# Side-chain substitutions in a minibinder against a bacterial PIN domain protein

## The target and its site

The target was a bacterial PIN domain protein, possibly one domain of a longer chain. Its site was a mostly helical surface where nonpolar side chains lay among several acidic ones, and the binder was a 63-residue miniprotein.

Target sequence: MVLVDSSVWIGYFRGEKKAKHLDHLIETNTACVNDLILAELLPSIAHKNEPDLRELLLVVQRIPLVIRWDHIISMQTANLKNGINKVGIPDLIIMQNAQEHSVPLFTLDRHFALMSKIHGITLYEV

Starting binder sequence: NEALARARNAIRIFFLLERFRLRQRRRAAEEAGDEEEEEEVEEAEEEAREEYERIMRELDALQ

Structure prediction before any mutation:
């Protein structure tokens, strides 16, 4: 399975080329989301009255999200020691969730590329 | 089986995405007053629905 974050979903709905590889993950039923990713996407979808997108996201596989706050603190501490700044808590939660389930992360956010080397997460590469 | 479940999920997701994109096309056509495009979108919406229903019936028959 591959955890697909909000940046990819937004690009995919807009038809952006860099998110097009999500087609393959859908075809093979390997795309997944978590409750944080849904919380980032669903409010705007409801506000814009896009029921097909809402149903689409609810059909996608969901992996459990358990926030390990001591792990989040440790990751941000290591980020600062390595000169990685301005990483939001939601991104750390997504990274920790992908690590816990041993799944690659598909993202368009460059902060994850920087962090992947320090924290040993696997990025889904096209 | 797992292959049938995978096919159902993918087909459902692609249908919902196609329907969303057709709605965006219709909104743009309405804003532009492009009646020909509005008709093309209506045809595409019906074709997408019919194709989805046909495929889902075929998958049901394989169960």
């Amino acid at each position: 399975m591959v955890l697909v974050d909000s940046s990819v979903w937004i690009g995919y709905f807009r038809g952006e080329k860099k998110a097009k590889h999500l087609d393959h993950l859908i075809e093979t039923n390997t795309a997944c989301v978590n409750d944080l990713i849904l919380a980032e996407l669903l409010p705007s979808i409801a506000h814009k009255n896009e029921p097909d997108l809402r149903e689409l996201l609810l059909v996608v596989q969901r992996i459990p999200l358990v926030i390990r706050w001591d792990h989040i603190i440790s990751m941000q501490t290591a980020n600062l020691k390595n000169g990685i700044n301005k990483v939001g808590i939601p991104d750390l939660i997504i990274m920790q969730n992908a690590q816990e389930h041993s799944v690659p992360l598909f993202t368009l956010d460059r902060h994850f590329a920087l962090m992947s080397k320090i924290h040993g997460i696997t990025l889904y590469e096209v | 089986n797992e292959a049938l479940a995978r096919a159902r999920n993918a087909i459902r997701i692609f249908f919902l995405l196609e329907r969303f994109r057709l709605r965006q096309r219709r909104r743009a056509a309405e804003e532009a007053g492009d009646e020909e495009e509005e008709e093309e979108v209506e045809e595409a919406e019906e074709e997408a629905r019919e194709e989805y229903e046909r495929i889902m019936r075929e998958l049901d028959a394989l169960q």

All structures and outcomes were computed, so every verdict reflects a prediction rather than an experiment. Below, the target's residues are marked as such, and all others belong to the binder.

The starting binder met the site through its first helix. A10, I13, F14, L16, L17 and F20 formed a nonpolar face, while R12, R19, R23 and R27 made salt bridges to target E50, D52 and E55. Each mutant was built on and compared with the working design, meaning the best sequence up to that point. Substitutions were carried forward only where stated.

## The middle of the binding helix

The first mutant, L17G, removed a leucine that rested against target Y12. It was predicted to be strongly deleterious, and no reliable binding pose emerged. Glycine offers no side chain for packing and tends to destabilize helices, and either effect could have been responsible.

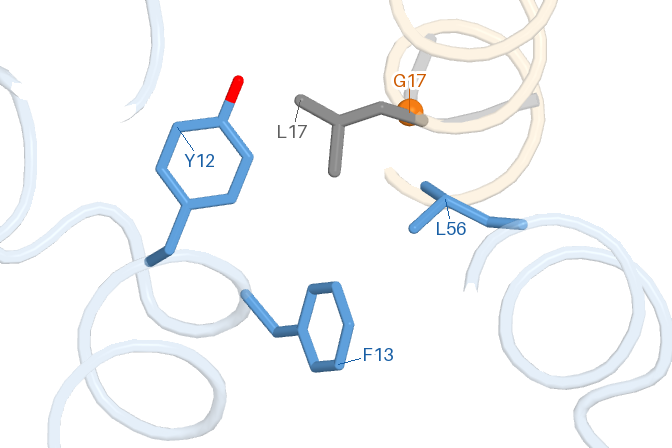
L17G laid onto the working design's pose near target Y12, F13 and L56, with the old side chain in gray, the new one in orange and target residues in blue. Throughout, dashed lines are the polar contacts of just the one model drawn; a bond that most other predictions lack is treated as absent in the text.

L17A replaced the same leucine beside target Y12 with alanine. This mutant ranked far worse and also could not be placed with confidence. Because alanine suits helices well, the two results together suggested that the missing nonpolar bulk mattered more than backbone flexibility.

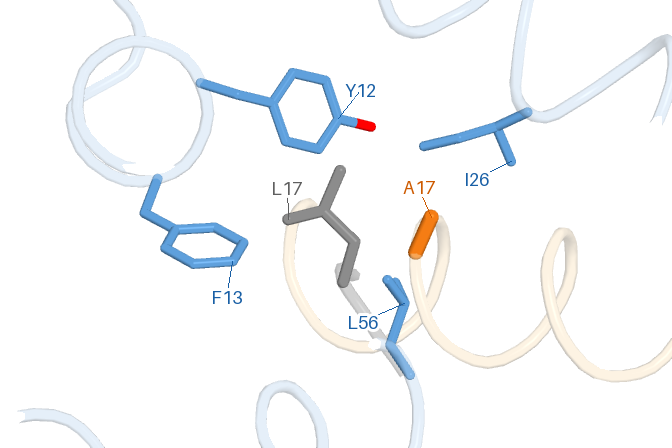
L17A with target Y12, F13, I26 and L56.

The next mutant combined L16A, F20K and Q24V. L16 had lain against target D52, E55 and L56, F20 had touched target F13, E50 and L53, and Q24 had hydrogen-bonded to target E50. The calculation strongly disfavored the combination and gave no dependable pose. Losing two large nonpolar side chains and a hydrogen bond was a plausible cause, although their shares could not be separated.

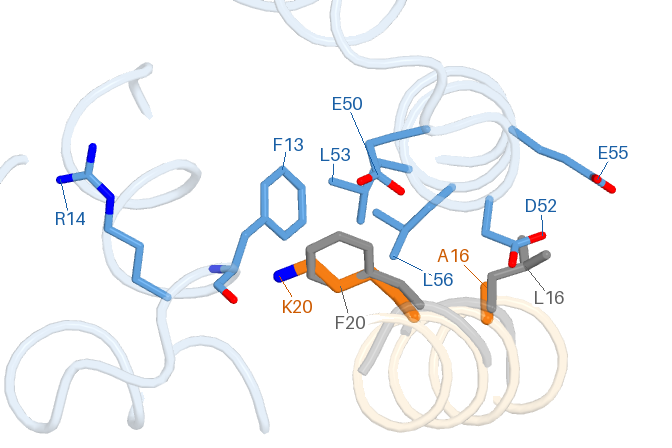
F20K and L16A laid onto the working design's pose near target F13, E50, D52, L53, E55 and L56.

F14I, L16Y and R27N were then made together. F14 had covered target D23, I26 and E27, L16 had contacted target D52, E55 and L56, and R27 had paired with target E50. The set was expected to reduce affinity sharply, and the binder's placement became uncertain. Tyrosine may have been too bulky for the leucine's space, but no substitution was isolated.

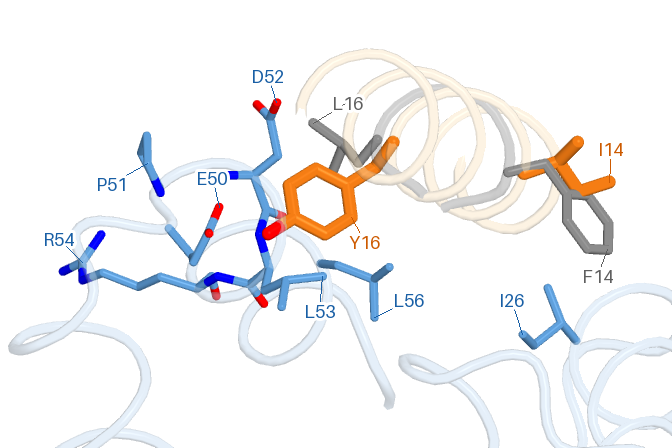
L16Y and F14I laid onto the working design's pose near target I26, E50, D52, L53 and L56.

F14K exchanged the ring over target D23, I26 and E27 for a flexible, positively charged chain. It was predicted to be neutral, and the working design kept F14. The lysine retained only the contact with target I26. Its methylene groups may have supplied enough packing there to make an aromatic ring dispensable.

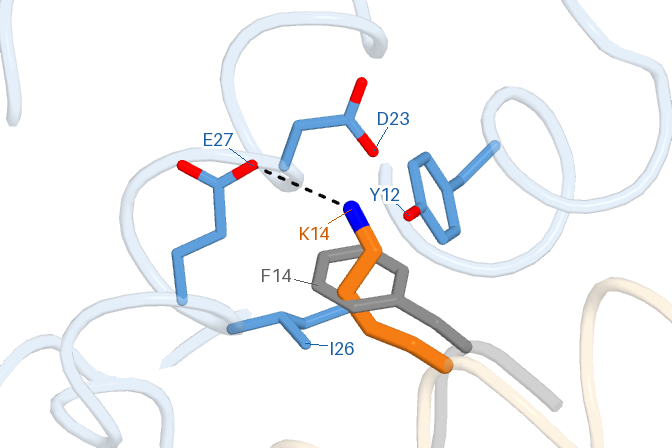
F14K with target Y12, D23, I26 and E27.

R19P replaced an arginine that both leaned on target D52 and formed a salt bridge with it. The mutant ranked far worse, with no trustworthy model of the complex. Besides removing the charge pair, proline lacks the backbone NH needed for helical hydrogen bonding, so it probably disturbed the helix that carried the whole interface.

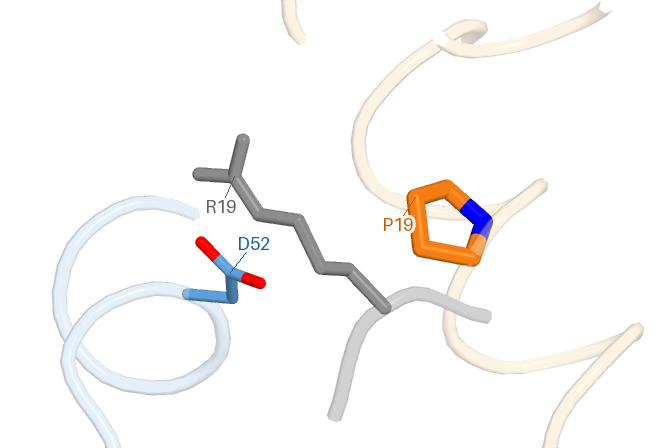
R19P with target D52.

## The nonpolar patch around target I26 and L56

I13S put a small polar residue where isoleucine had nestled among target I26, L56 and V59. The substitution was predicted to be highly deleterious and yielded no well-defined pose. Serine would probably have left this patch poorly covered while bringing a hydroxyl into nonpolar surroundings.

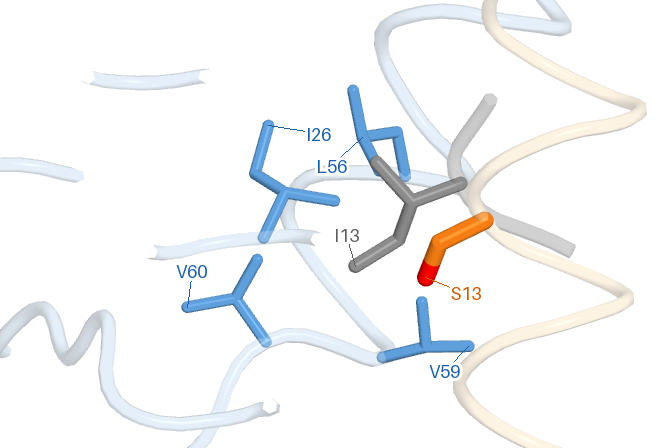
I13S with target I26, L56, V59 and V60.

I13F placed an aromatic ring at the same position among target I26, L56 and V59. It was expected to enhance affinity, and this mutant became the working design. F13 kept the contacts with target I26 and L56 and reached target W9, Y12 and V60, while N9 now touched target V59. The larger ring appeared to fill an aromatic-lined pocket that isoleucine had occupied only in part.

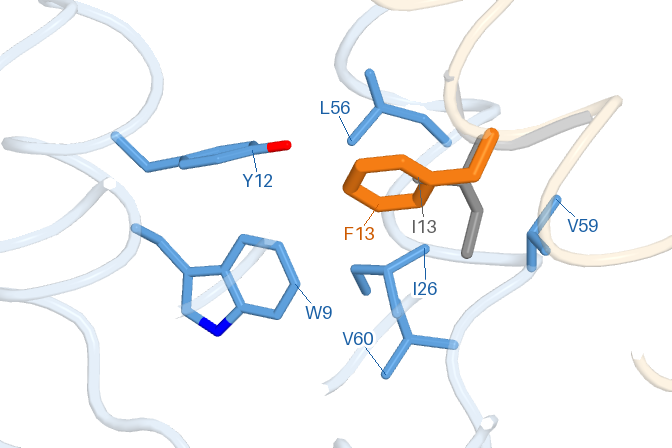
I13F with target W9, Y12, I26, L56, V59 and V60.

F13L, F14R and F20R next replaced three rings at once. F13 had occupied the pocket by target W9 and Y12, F14 had covered target D23, I26 and E27, and F20 now lay against target E50 and L53. The calculation strongly disfavored this mutant, and the binder shifted. L13 touched target I26, N29, V59 and V60, R14 hydrogen-bonded to the backbone of target E27, and R20 touched only target L53. L16 lost target D52 and L56. New contacts, including a salt bridge from R19 to target E55, apparently did not make up for the lost packing.

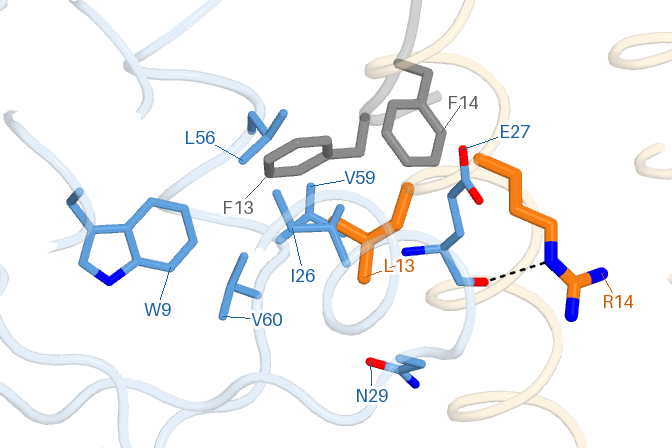
F13L and F14R with target W9, I26, E27, N29, L56, V59 and V60.

Another mutant carried L16F, L17I and F20K. L16 had touched target D52, E55 and L56, L17 now contacted target Y12 and L56, and F20 lay on target E50 and L53. It ranked far worse and had no convincing pose. Positions 16 and 17 stayed nonpolar, so their altered shapes, the lysine at position 20, or both could have been responsible.

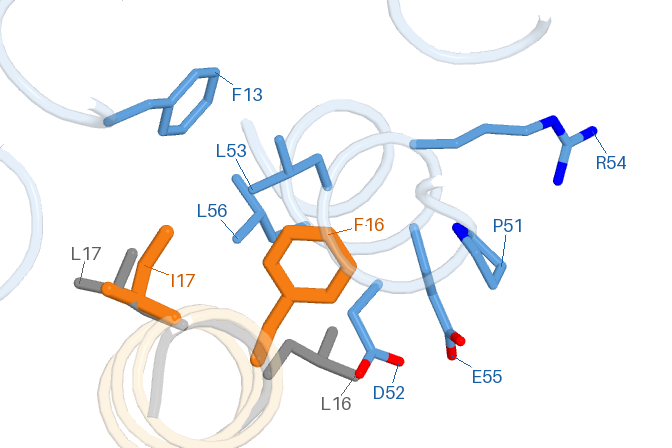
L16F and L17I laid onto the working design's pose near target F13, D52, L53, E55 and L56.

F13L was then tested alone, replacing the ring that contacted target W9, Y12, I26, L56 and V60. It was expected to reduce affinity greatly. The binder shifted again, leaving L13 against target N29, V59 and V60, and F14 lost target D23 and I26. This substitution was thus enough to produce a large decline like that of the earlier mutant containing it. Side-chain shape seemed to matter here as well as hydrophobicity.

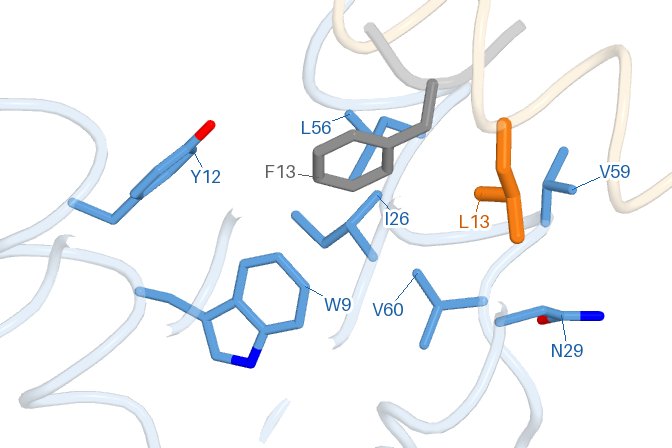
F13L with target W9, Y12, I26, N29, L56, V59 and V60.

## The region around target E50 and L53

L17M, F20N and R27S altered the leucine on target Y12 and L56, the ring on target E50 and L53, and the arginine paired with target E50. Together they were predicted to be strongly deleterious. M17 kept the leucine's partners and added target F13, but N20 touched only target L53 and S27 made no lasting contact. R21 also lost its hydrogen bond to the backbone of target Y12. The smaller, polar residue at position 20 was a plausible contributor, though it was not tested alone.

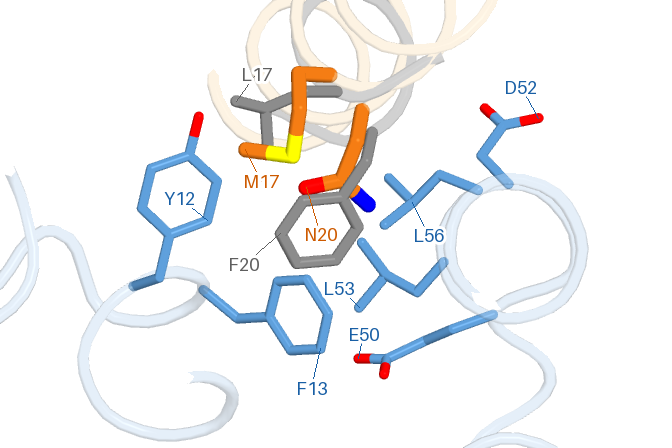
L17M and F20N with target Y12, F13, E50, D52, L53 and L56.

A10V, F20W and R23K formed the next mutant. A10 had touched target I26 and F20 had rested on target E50 and L53, whereas R23 no longer had a stable partner in the working design. The calculation favored this mutant, and all three substitutions were carried forward.

V10 contacted target E27. W20 lay against target F13, E50 and L53 and hydrogen-bonded to target E50, while K23 made a salt bridge with target E50 and a hydrogen bond to the backbone of target N49. L17 gained target F13, and Q24 lost its hydrogen bond. Tryptophan's broad ring and NH donor plausibly suited this partly nonpolar, partly acidic surface, but the gain could be credited only to the set.

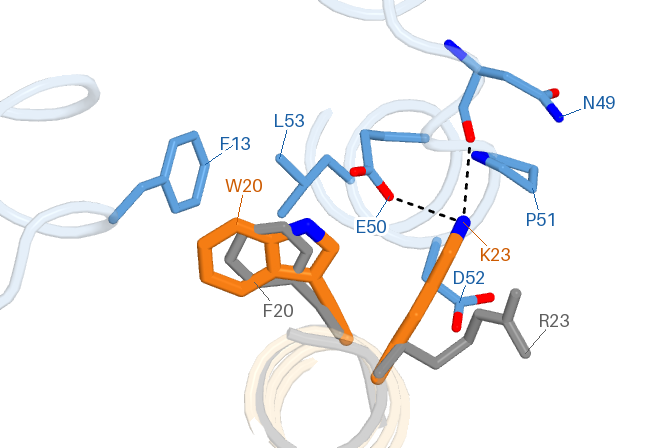
F20W and R23K with target F13, N49, E50, D52 and L53.

## The flanks of the interface

F14R, E18F and R21Y were introduced together. F14 had covered target D23, I26 and E27, E18 had no regular partner, and R21 had hydrogen-bonded to the backbone of target Y12. The mutant ranked far worse. R14 formed a salt bridge with target E27, but neither new aromatic residue engaged the target, and L16 lost target D52. The added charge pair seemingly could not offset the lost packing and hydrogen bond.

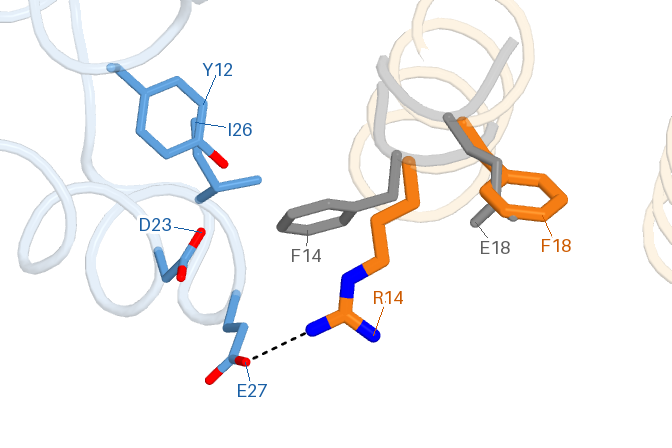
F14R and E18F with target Y12, D23, I26 and E27.

A related mutant joined F14R and R21Y, at those same contacts, with Q24E, which replaced a glutamine that only grazed target E50. A large reduction in affinity was predicted. R14 scarcely reached target E27, Y21 again found no partner, and K23 lost its hydrogen bond to target N49 while gaining a salt bridge to target D52. E24 sat close to target E50, where repulsion between like charges may have added to the penalty.

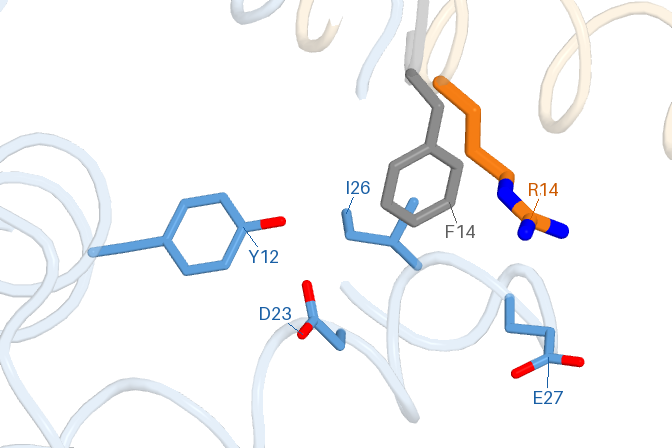
F14R with target Y12, D23, I26 and E27.

F14R by itself removed the ring from target D23, I26 and E27. It was expected to reduce affinity, though less than the two preceding combinations, which implied that their other substitutions also contributed. R14 made no persistent contact. Lysine had been tolerated here in the starting design and had kept touching target I26, so the loss of that packing was a likelier explanation than positive charge.

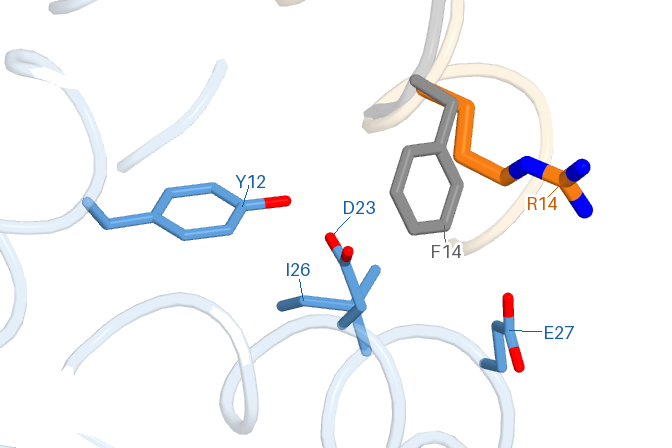
F14R with target Y12, D23, I26 and E27.

R19E reversed the charge of the arginine paired with target D52. The calculation disfavored it, although less severely than it had proline in the starting design. E19 made only marginal contact with target D52, L16 lost that residue, and V10 lost target E27. K23 picked up a salt bridge to target D52, which may have partly compensated. This acidic surface appeared to prefer a positive partner at position 19.

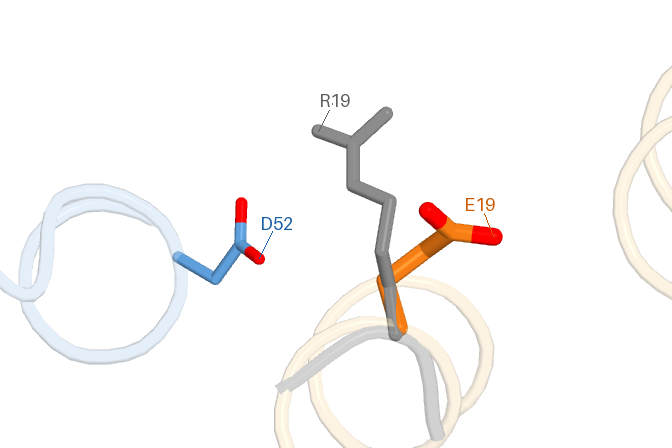
R19E with target D52.

N9W, R12E and F13Y were combined next. N9 and R12 had both touched target V59, R12 had also paired with target E55, and F13 had filled the pocket by target W9 and Y12. The mutant was predicted to be highly deleterious, and its pose could not be established. Crowding by tryptophan, repulsion from target E55 and burial of the tyrosine hydroxyl were all possible causes.

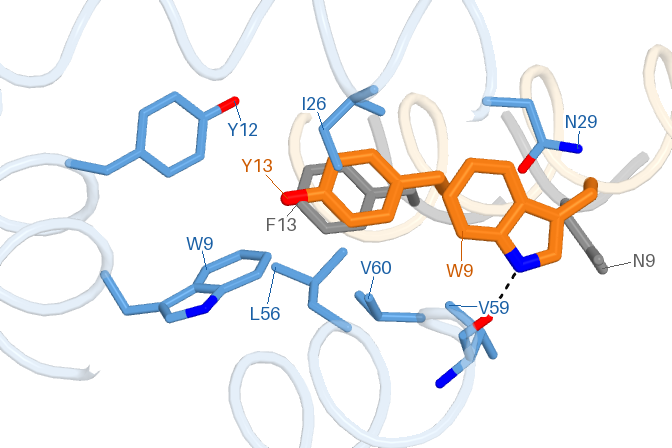
F13Y and N9W with target W9, Y12, I26, N29, L56, V59 and V60.

R27E reversed the charge of the arginine that formed a salt bridge with target E50. It was predicted to be neutral and was not retained. Binder E27 made no consistent contact, Q24 regained its hydrogen bond to target E50, and R12, R19 and K23 each lost a contact. The salt bridge was probably expendable because it lay at the edge of the interface, where target E50 had other partners.

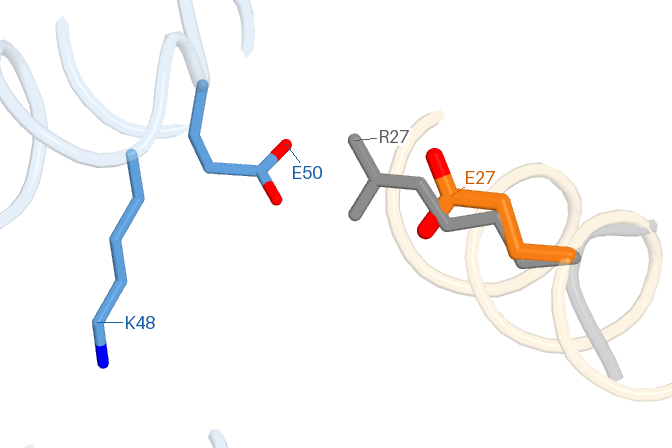
R27E with target K48 and E50.

## The complete complex

The best design overall carried A10V, I13F, F20W and R23K. It ranked far better than the starting design, and its interface was predicted with confidence.

Final binder sequence: NEALARARNVIRFFFLLERWRLKQRRRAAEEAGDEEEEEEVEEAEEEAREEYERIMRELDALQ

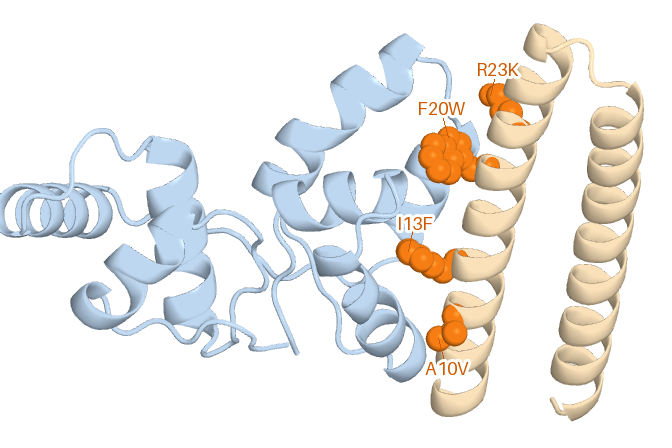
The whole final complex, with the target in pale blue, the binder in pale orange and the side chains that differ from the start as orange spheres.

## What this target wants from a binder

The predictions favored an unbroken helix with large nonpolar side chains at its center. The clearest preferences were phenylalanine at position 13, in the pocket formed by target W9, Y12, I26, L56 and V60, and a leucine-sized side chain at position 17, against target Y12, F13 and L56. Leucine at position 16 and tryptophan at position 20 completed the favored face, although both positions were varied only in combinations. Position 14 accepted phenylalanine or lysine, each of which touched target I26.

Along the acidic flank, the calculation preferred arginine to glutamate at position 19, opposite target D52, but tolerated either at position 27. The best design also had V10 against target E27, R12 paired with target E55, K23 paired with target E50 and R21 bonded to the backbone of target Y12, though none of these was tested alone.

The predictions argued against serine or leucine at position 13, glycine or alanine at 17, arginine at 14, and proline or glutamate at 19. Every combination that put a polar or charged residue at position 20 also ranked far worse.